The binder covered a surface made mostly of β-strands on a DUF5060 domain-containing protein from Bacteria candidate phyla. This surface offered an exposed strand edge, with aromatic, aliphatic and polar side chains beside it.

Target sequence: MKSKINQEISVVSFYNARNQRAQPYAISWQNKDYTVGEIGYHHKVYDGKICHHIFELVDSEQSLWFRLNFNTDNLHWTLEEVSDGNAD

Starting minibinder, 64 residues: SNIERIEITYVTEDDRELLLNRLKEQFAGGTWTPLIDEDDGVIYYLVEDGDRTFRIDFIDKNEQ

Structure prediction before any mutation:
Amino acid sequence: MKSKINQEISVVSFYNARNQRAQPYAISWQNKDYTVGEIGYHHKVYDGKICHHIFELVDSEQSLWFRLNFNTDNLHWTLEEVSDGNAD
Amino acid sequence: SNIERIEITYVTEDDRELLLNRLKEQFAGGTWTPLIDEDDGVIYYLVEDGDRTFRIDFIDKNEQ
Repeated sequence: MKSKINQEISVVSFYNARNQRAQPYAISWQNKDYTVGEIGYHHKVYDGKICHHIFELVDSEQSLWFRLNFNTDNLHWTLEEVSDGNAD
Repeated sequence: SNIERIEITYVTEDDRELLLNRLKEQFAGGTWTPLIDEDDGVIYYLVEDGDRTFRIDFIDKNEQ
């Protein structure tokens, strides 16, 4: 099942000063926290001049798949989609 | 040397507490030092864990 969410979401991220990148580590979704497991896809998307980073990942327990959107201008994270991995 | 930062970007105060508690459990063996402002309370934590030092910051999505 895939669900389009498009809501701002709470994220713990690591900031690496050497390469100036934020990487998601944990997510709070529906009053539960999920540790980021494998990041299967990461790319940049531009909305005008604003760079967004898209991360497609599963949590460490492999229970849910998430697509996150990181806005490099305001540093907010948006959950675009969530899936439980079951075919629809 | 490079400083490692952990950012808690939160939408609600409940999320802030949930995510902070997660980090407190993960780094329970470390030494936690809060930086406290007289008016604003805890601004960030410094965590010393073995040879590593992390700074844990908070970003409130409602106060850009």

All structures and binding outcomes described here were computed, and none came from an experiment.

In the starting model, the binder's first strand paired with the backbone of target Val11, Ser13 and Tyr15. Its first helix lay across target Ser10, Val12, Tyr25, Ser28 and Asp33. Each variant was built on the running best, initially this design, and compared with it.

## Variant 1: V11H/T12H

The double replacement V11H/T12H was predicted to destabilize the complex. In the binder loop after the first strand, Val11 had rested against target Glu8 and Ile9 and made a backbone hydrogen bond to Ser10, while binder Thr12 only grazed that serine. The variant could not be placed reliably, and this result alone did not separate the two histidines' effects.

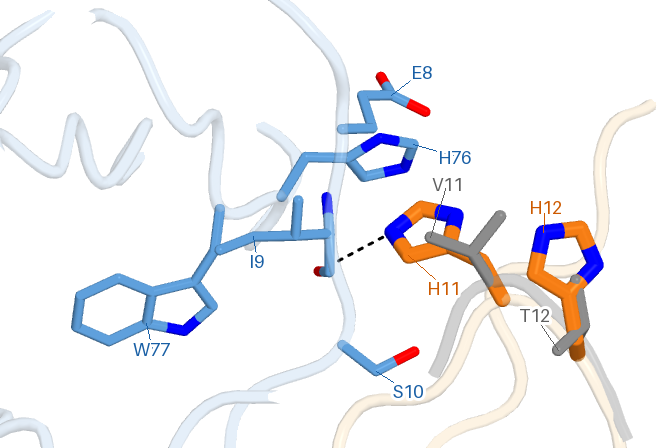
V11H/T12H near target Glu8, Ile9 and Ser10, with old side chains in gray, new ones in orange and target residues in blue. The close-ups each come from a single predicted structure, whose polar contacts are dashed; the text goes by what most predictions agree on, which may be fewer bonds.

## Variant 2: I8Y

With I8Y, predicted binding was much weaker. Ile8, in the binder's first strand, had only brushed target Val11 and Val12, yet the tyrosine variant had no dependable binding mode. The larger ring may not have fitted beside the paired strands.

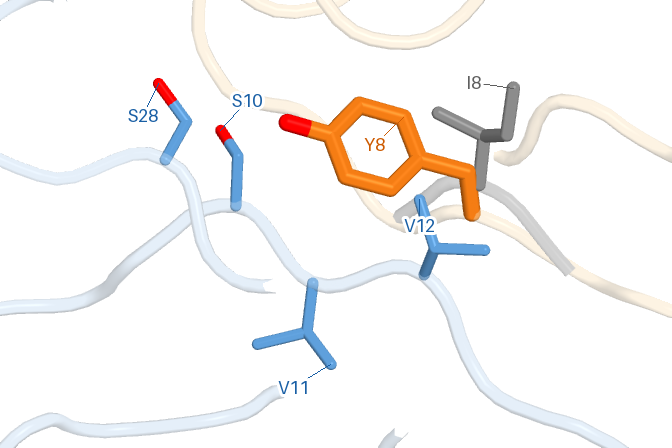
I8Y laid onto the earlier design's pose, beside target Ser10, Val11, Val12 and Ser28.

## Variant 3: T9V

T9V was inferior by the score. Valine kept this strand position's backbone bond to target Val11 and its contact with Trp77, and binder Glu7 gained contact with target Tyr15. These contacts did not explain the decline, although the lost hydroxyl may have mattered.

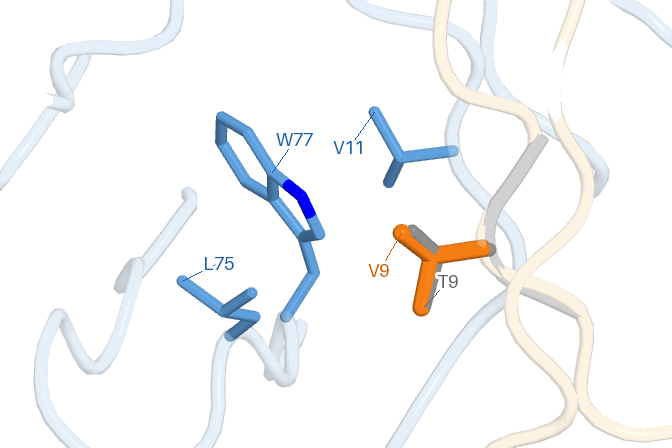
T9V with target Val11, Leu75 and Trp77.

## Variant 4: T9W/K61V

T9W/K61V left predicted binding about the same. Tryptophan preserved the strand pairing and reached target Leu75 as well as Trp77. At binder loop position 61, valine still met target Glu8 but gave up lysine's contact with His76 and its hydrogen bond to the Trp77 backbone. A gain and a loss may have cancelled, and neither replacement was kept.

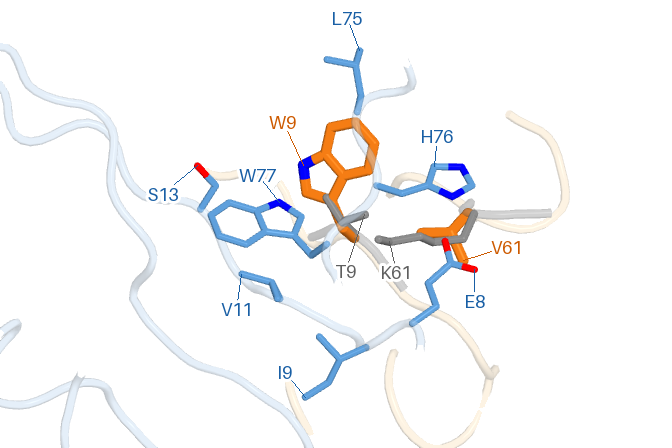
T9W/K61V with target Glu8, Val11, Leu75, His76 and Trp77.

## Variant 5: I8S/D15E

I8S/D15E was predicted to destabilize the complex severely, and no reliable arrangement emerged. Asp15, on the binder's first helix, had hydrogen-bonded to target Ser10 and Ser28. Glutamate lengthened that side chain while serine removed hydrophobic bulk from the binder strand, so either could have contributed.

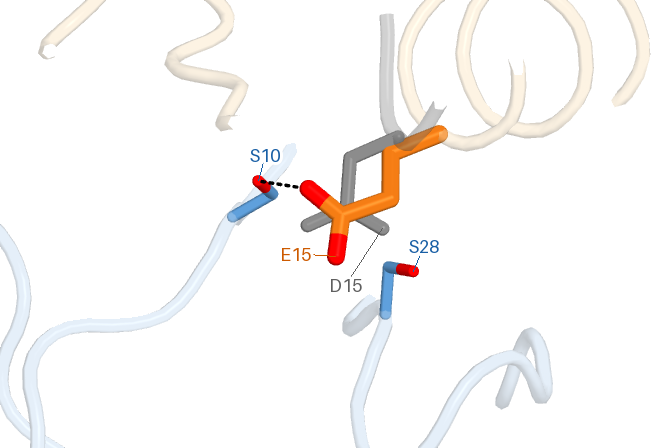
The D15E replacement of this pair, with target Ser10 and Ser28.

## Variant 6: T12V/L23A

Predicted binding was far weaker for T12V/L23A. Binder Thr12 had been peripheral, whereas Leu23 on the helix had sat against target Val12. Shortening the leucine plausibly left a hydrophobic gap, but with two replacements and no trustworthy model of the complex, the cause remained uncertain.

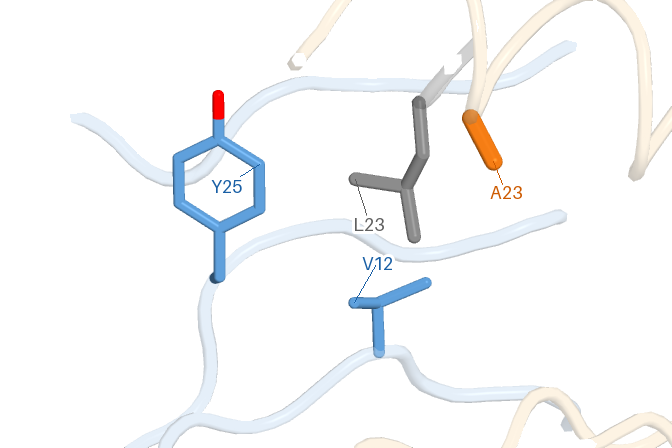
L23A laid onto the earlier design's pose, near target Val12 and Tyr25.

## Variant 7: L19E

L19E was markedly inferior by the score. From the middle of the binder helix, Leu19 had covered target Ser10, Val12 and Ser28. The variant found no convincing placement, probably because burying a carboxylate against valine strips away its water without supplying a compensating charge.

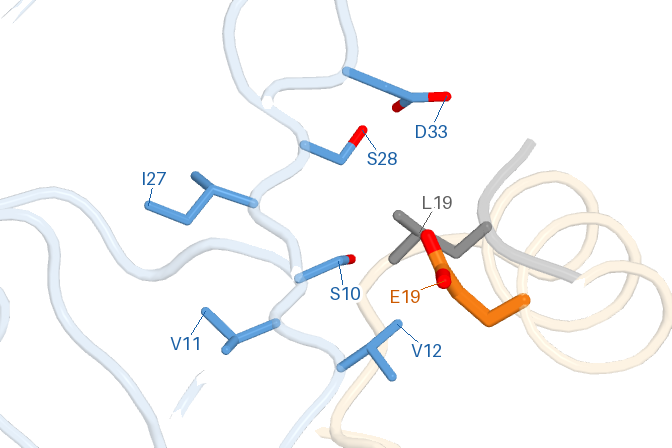
L19E among target Ser10, Val12, Ile27 and Ser28.

## Variant 8: V11H

On its own, V11H made little difference to predicted binding and was not kept. Histidine retained the loop's contacts with target Glu8 and Ile9 and the backbone bond to Ser10. This suggested that the decline in variant 1 came from T12H or from having both histidines together.

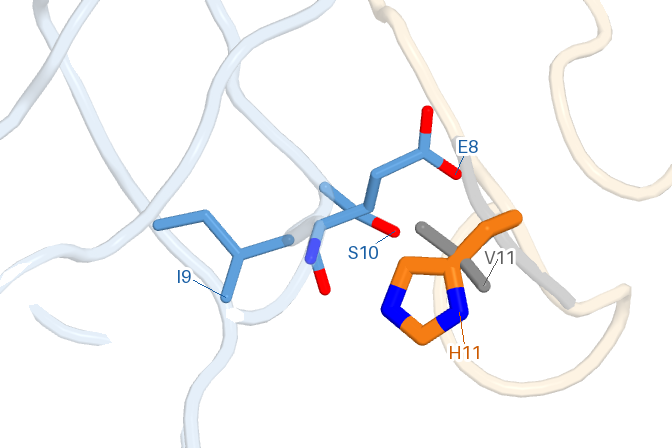
V11H with target Glu8, Ile9 and Ser10.

## Variant 9: I3W/I59V

I3W/I59V was roughly level by the score. Near the binder's amino terminus, tryptophan reached target Phe14, where isoleucine had made no lasting contact. Position 59, in the fourth binder strand, skimmed target Leu75 with either side chain. The added aromatic contact brought no net benefit, and the starting design remained the running best.

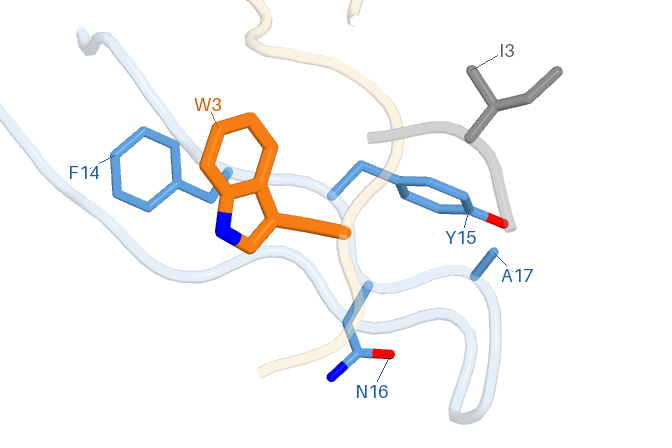
I3W near target Phe14 and Tyr15, with the old binder laid onto the new pose.

## Variant 10: Q26K

Q26K was predicted to stabilize the complex and became the running best. On the binder helix, Gln26 had both touched and hydrogen-bonded to target Tyr25, whereas lysine kept only the packing. The contacts therefore did not explain the gain, though a positive charge may have suited this acidic binder.

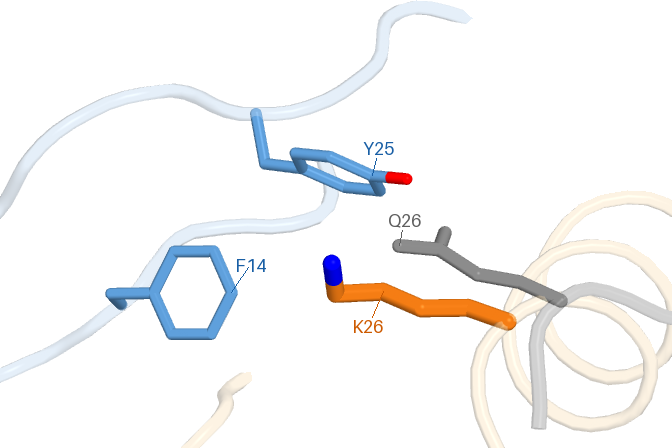
Q26K with target Phe14 and Tyr25.

## Variant 11: L23Y

Added to the Lys26 design, L23Y made predicted binding much weaker. Binder Leu23 had fitted against target Val12, and with tyrosine the binding mode became uncertain. Together with the earlier alanine variant, this suggested a site suited to a medium-sized aliphatic side chain.

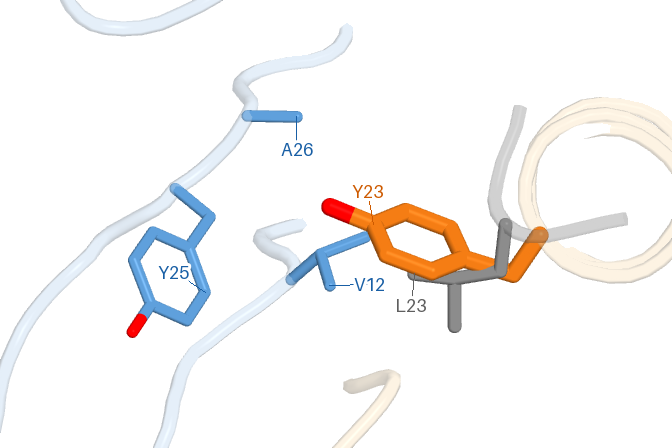
L23Y with target Val12, Tyr25 and Ala26.

## Variant 12: R5L/L23G

R5L/L23G was far inferior by the score and yielded no credible placement. Binder Arg5 had paired with target Tyr15 through the backbone and also leaned against it. Glycine at binder position 23 removed the side chain facing target Val12 and may have loosened the helix. That fitted the other results there, although R5L could have contributed.

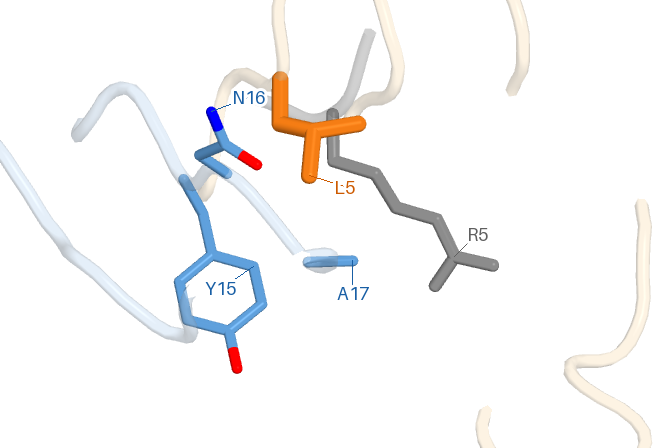
R5L with target Tyr15, Asn16 and Ala17.

## Variant 13: N2W/D15T

N2W/D15T was predicted to destabilize the complex greatly. Tryptophan, near the binder's amino terminus, gained contact with target Ala17. Threonine kept the helix's hydrogen bond to target Ser10 but lost the one to Ser28, and binder Ile8 lost contact with target Val12. Removing the carboxylate was a plausible cause, though it was not tested alone.

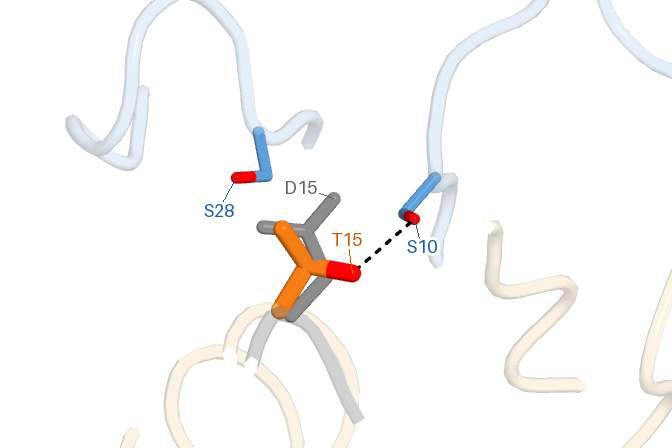
D15T with target Ser10 and Ser28.

## Variant 14: L18R

With L18R, predicted binding was much stronger, and the replacement was carried forward with Lys26. Leucine on the binder helix had simply rested against target Asp33. Arginine formed a salt bridge with that aspartate, hydrogen-bonded to target Ser28 and touched Asn31, while binder Arg22 gave up its own bridge to Asp33. A long, positive hydrogen-bond donor apparently matched this polar patch better than a hydrocarbon did.

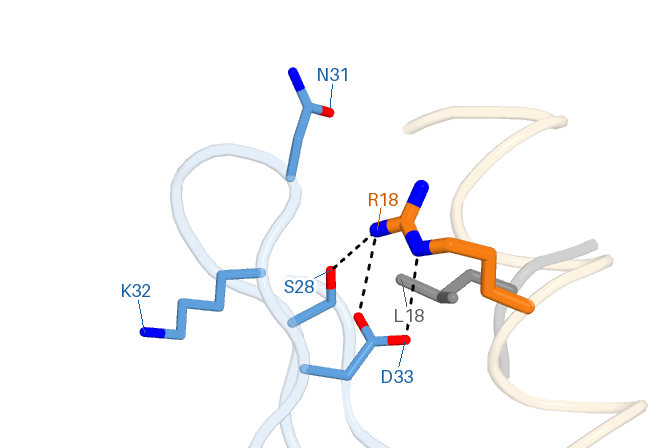
L18R with target Ser28, Asn31, Lys32 and Asp33.

## Variant 15: D15E

D15E alone left predicted binding essentially unchanged and was not retained. Glutamate touched both target serines but hydrogen-bonded only to Ser10. Because threonine had also lost the Ser28 bond, the negative charge may have mattered more than that bond. The result also cast suspicion on I8S in variant 5, although the surrounding binder had since changed.

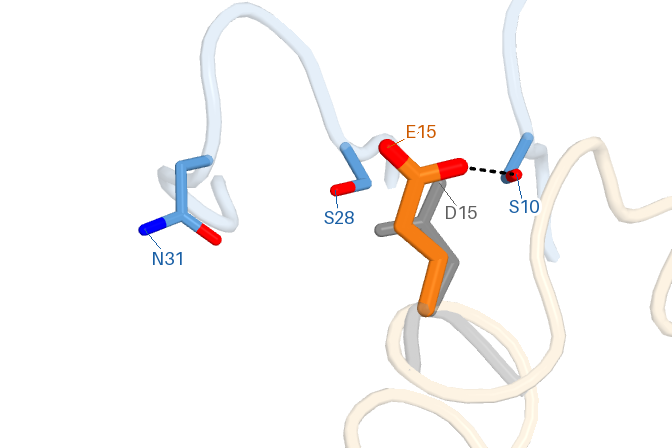
D15E with target Ser10, Ser28 and Asn31.

## Variant 16: R18Y

R18Y was predicted to destabilize the complex sharply. Tyrosine hydrogen-bonded to target Asp33 but lost arginine's salt bridge and its contacts with Ser28 and Asn31. Binder Arg22 regained its bridge to Asp33 without rescuing the result, suggesting that this patch was best served from position 18.

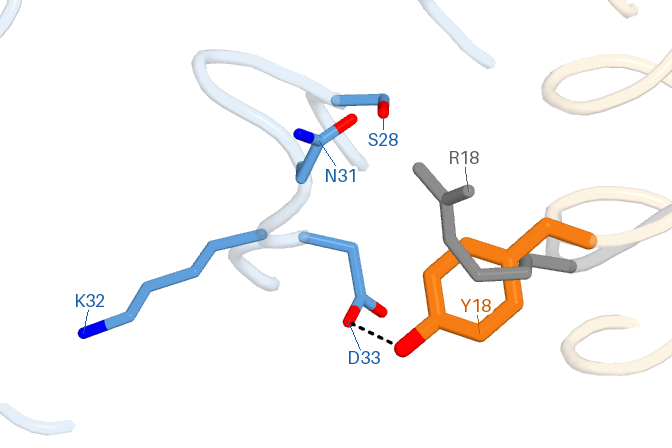
R18Y with target Ser28, Asn31 and Asp33.

## Variant 17: E7L/K61A

E7L/K61A was superior by the score and became the running best. Leucine kept the binder strand's backbone bond to target Ser13 and added packing against Tyr15 and Leu75, while binder Thr9 gained a hydrogen bond to the Leu75 backbone. Alanine gave up the loop's salt bridge with target Glu8. The new hydrophobic contacts may have outweighed that loss, but neither replacement was tested alone.

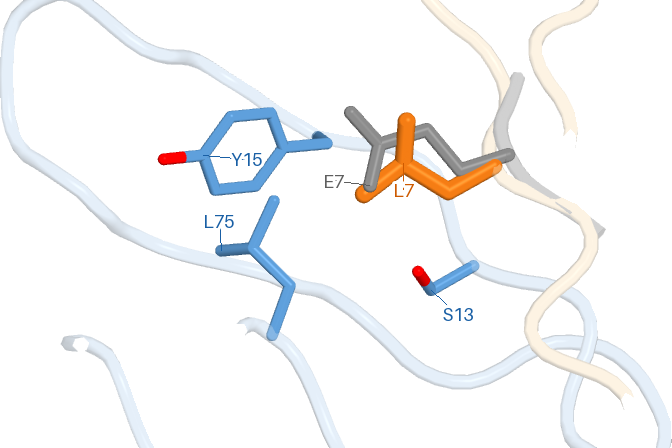
E7L with target Ser13, Tyr15 and Leu75.

## Variant 18: R5Y/L7H

Predicted binding was stronger with R5Y/L7H, and both replacements were kept. The two strand positions preserved their backbone bonds to target Tyr15 and Ser13. Binder His7 still lay against Tyr15 but no longer against Leu75, and Tyr5 lacked arginine's packing with Tyr15. Elsewhere, binder Phe54 gained contact with target Phe14, while hydrogen bonds to target Leu75 and His76 disappeared. These mixed changes did not readily explain the improvement.

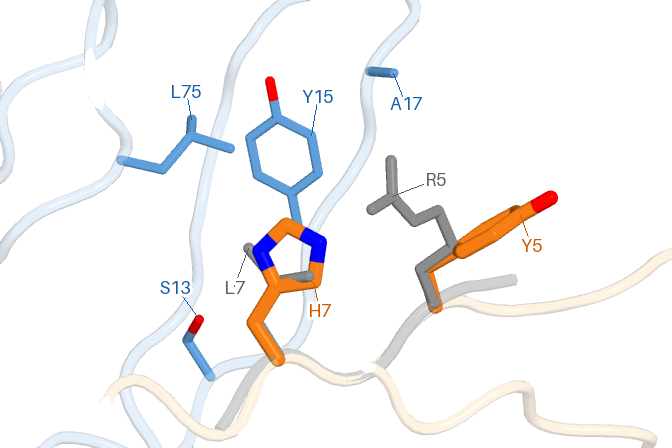
R5Y/L7H with target Ser13, Tyr15, Ala17 and Leu75.

## Variant 19: R22Q

R22Q was about equal by the score and was not adopted. On the binder helix, Arg22 had touched target Asp33 and hydrogen-bonded to Thr35, whereas glutamine made only glancing contacts. With binder Arg18 already engaging Asp33, those interactions appeared dispensable.

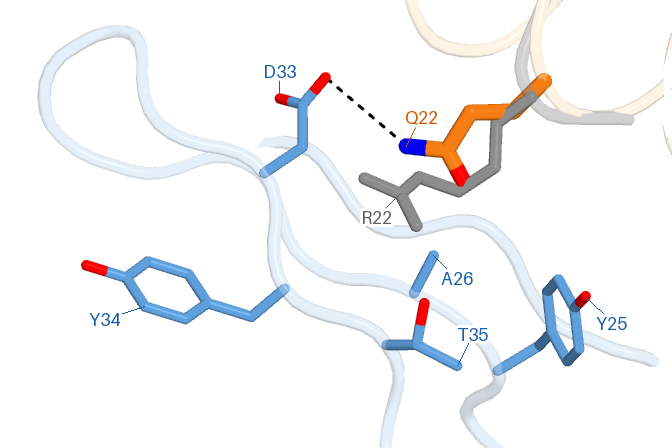
R22Q with target Ala26, Asp33 and Thr35.

## The resulting design

The overall best was variant 18, which carried R5Y/E7H/L18R/Q26K/K61A relative to the start. Its predicted binding was far stronger than the starting design's, and its interface was modelled with confidence.

Final sequence: SNIEYIHITYVTEDDRERLLNRLKEKFAGGTWTPLIDEDDGVIYYLVEDGDRTFRIDFIDANEQ

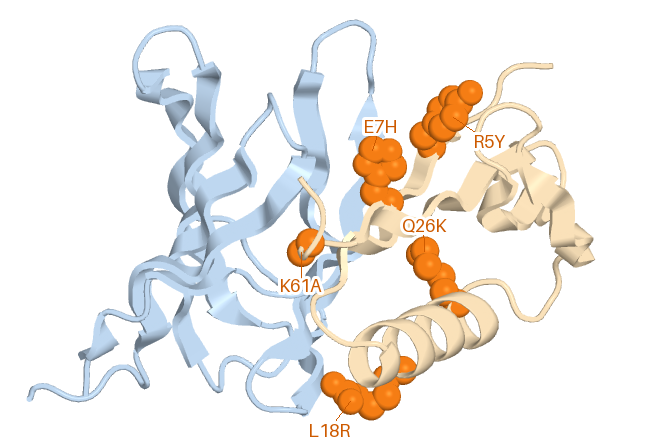
The final complex, with the target in pale blue, the binder in pale orange and side chains that differ from the start as orange spheres.

The predictions favored a binder whose positions 5, 7 and 9 paired with the target's strand edge at Tyr15, Ser13 and Val11. Side chains there had some latitude: the best combination had Tyr5 and His7, and threonine was preferred to valine at 9. Binder Ile6 and Phe54 supplied hydrophobic contact with target Phe14.

On the binder helix, the predictions favored a carboxylate at 15 beside target Ser10 and Ser28, arginine at 18 for target Asp33 and Ser28, leucines at 19 and 23 over target Val12, and lysine at 26 against target Tyr25. Binder positions 11 and 22 tolerated the single replacements tried.

The clearest things to avoid in the binder were a negative charge at 19 and tyrosine at 8, 18 or 23. Paired replacements also argued, less directly, against small residues at 8 or 23, histidine at 12 and threonine at 15.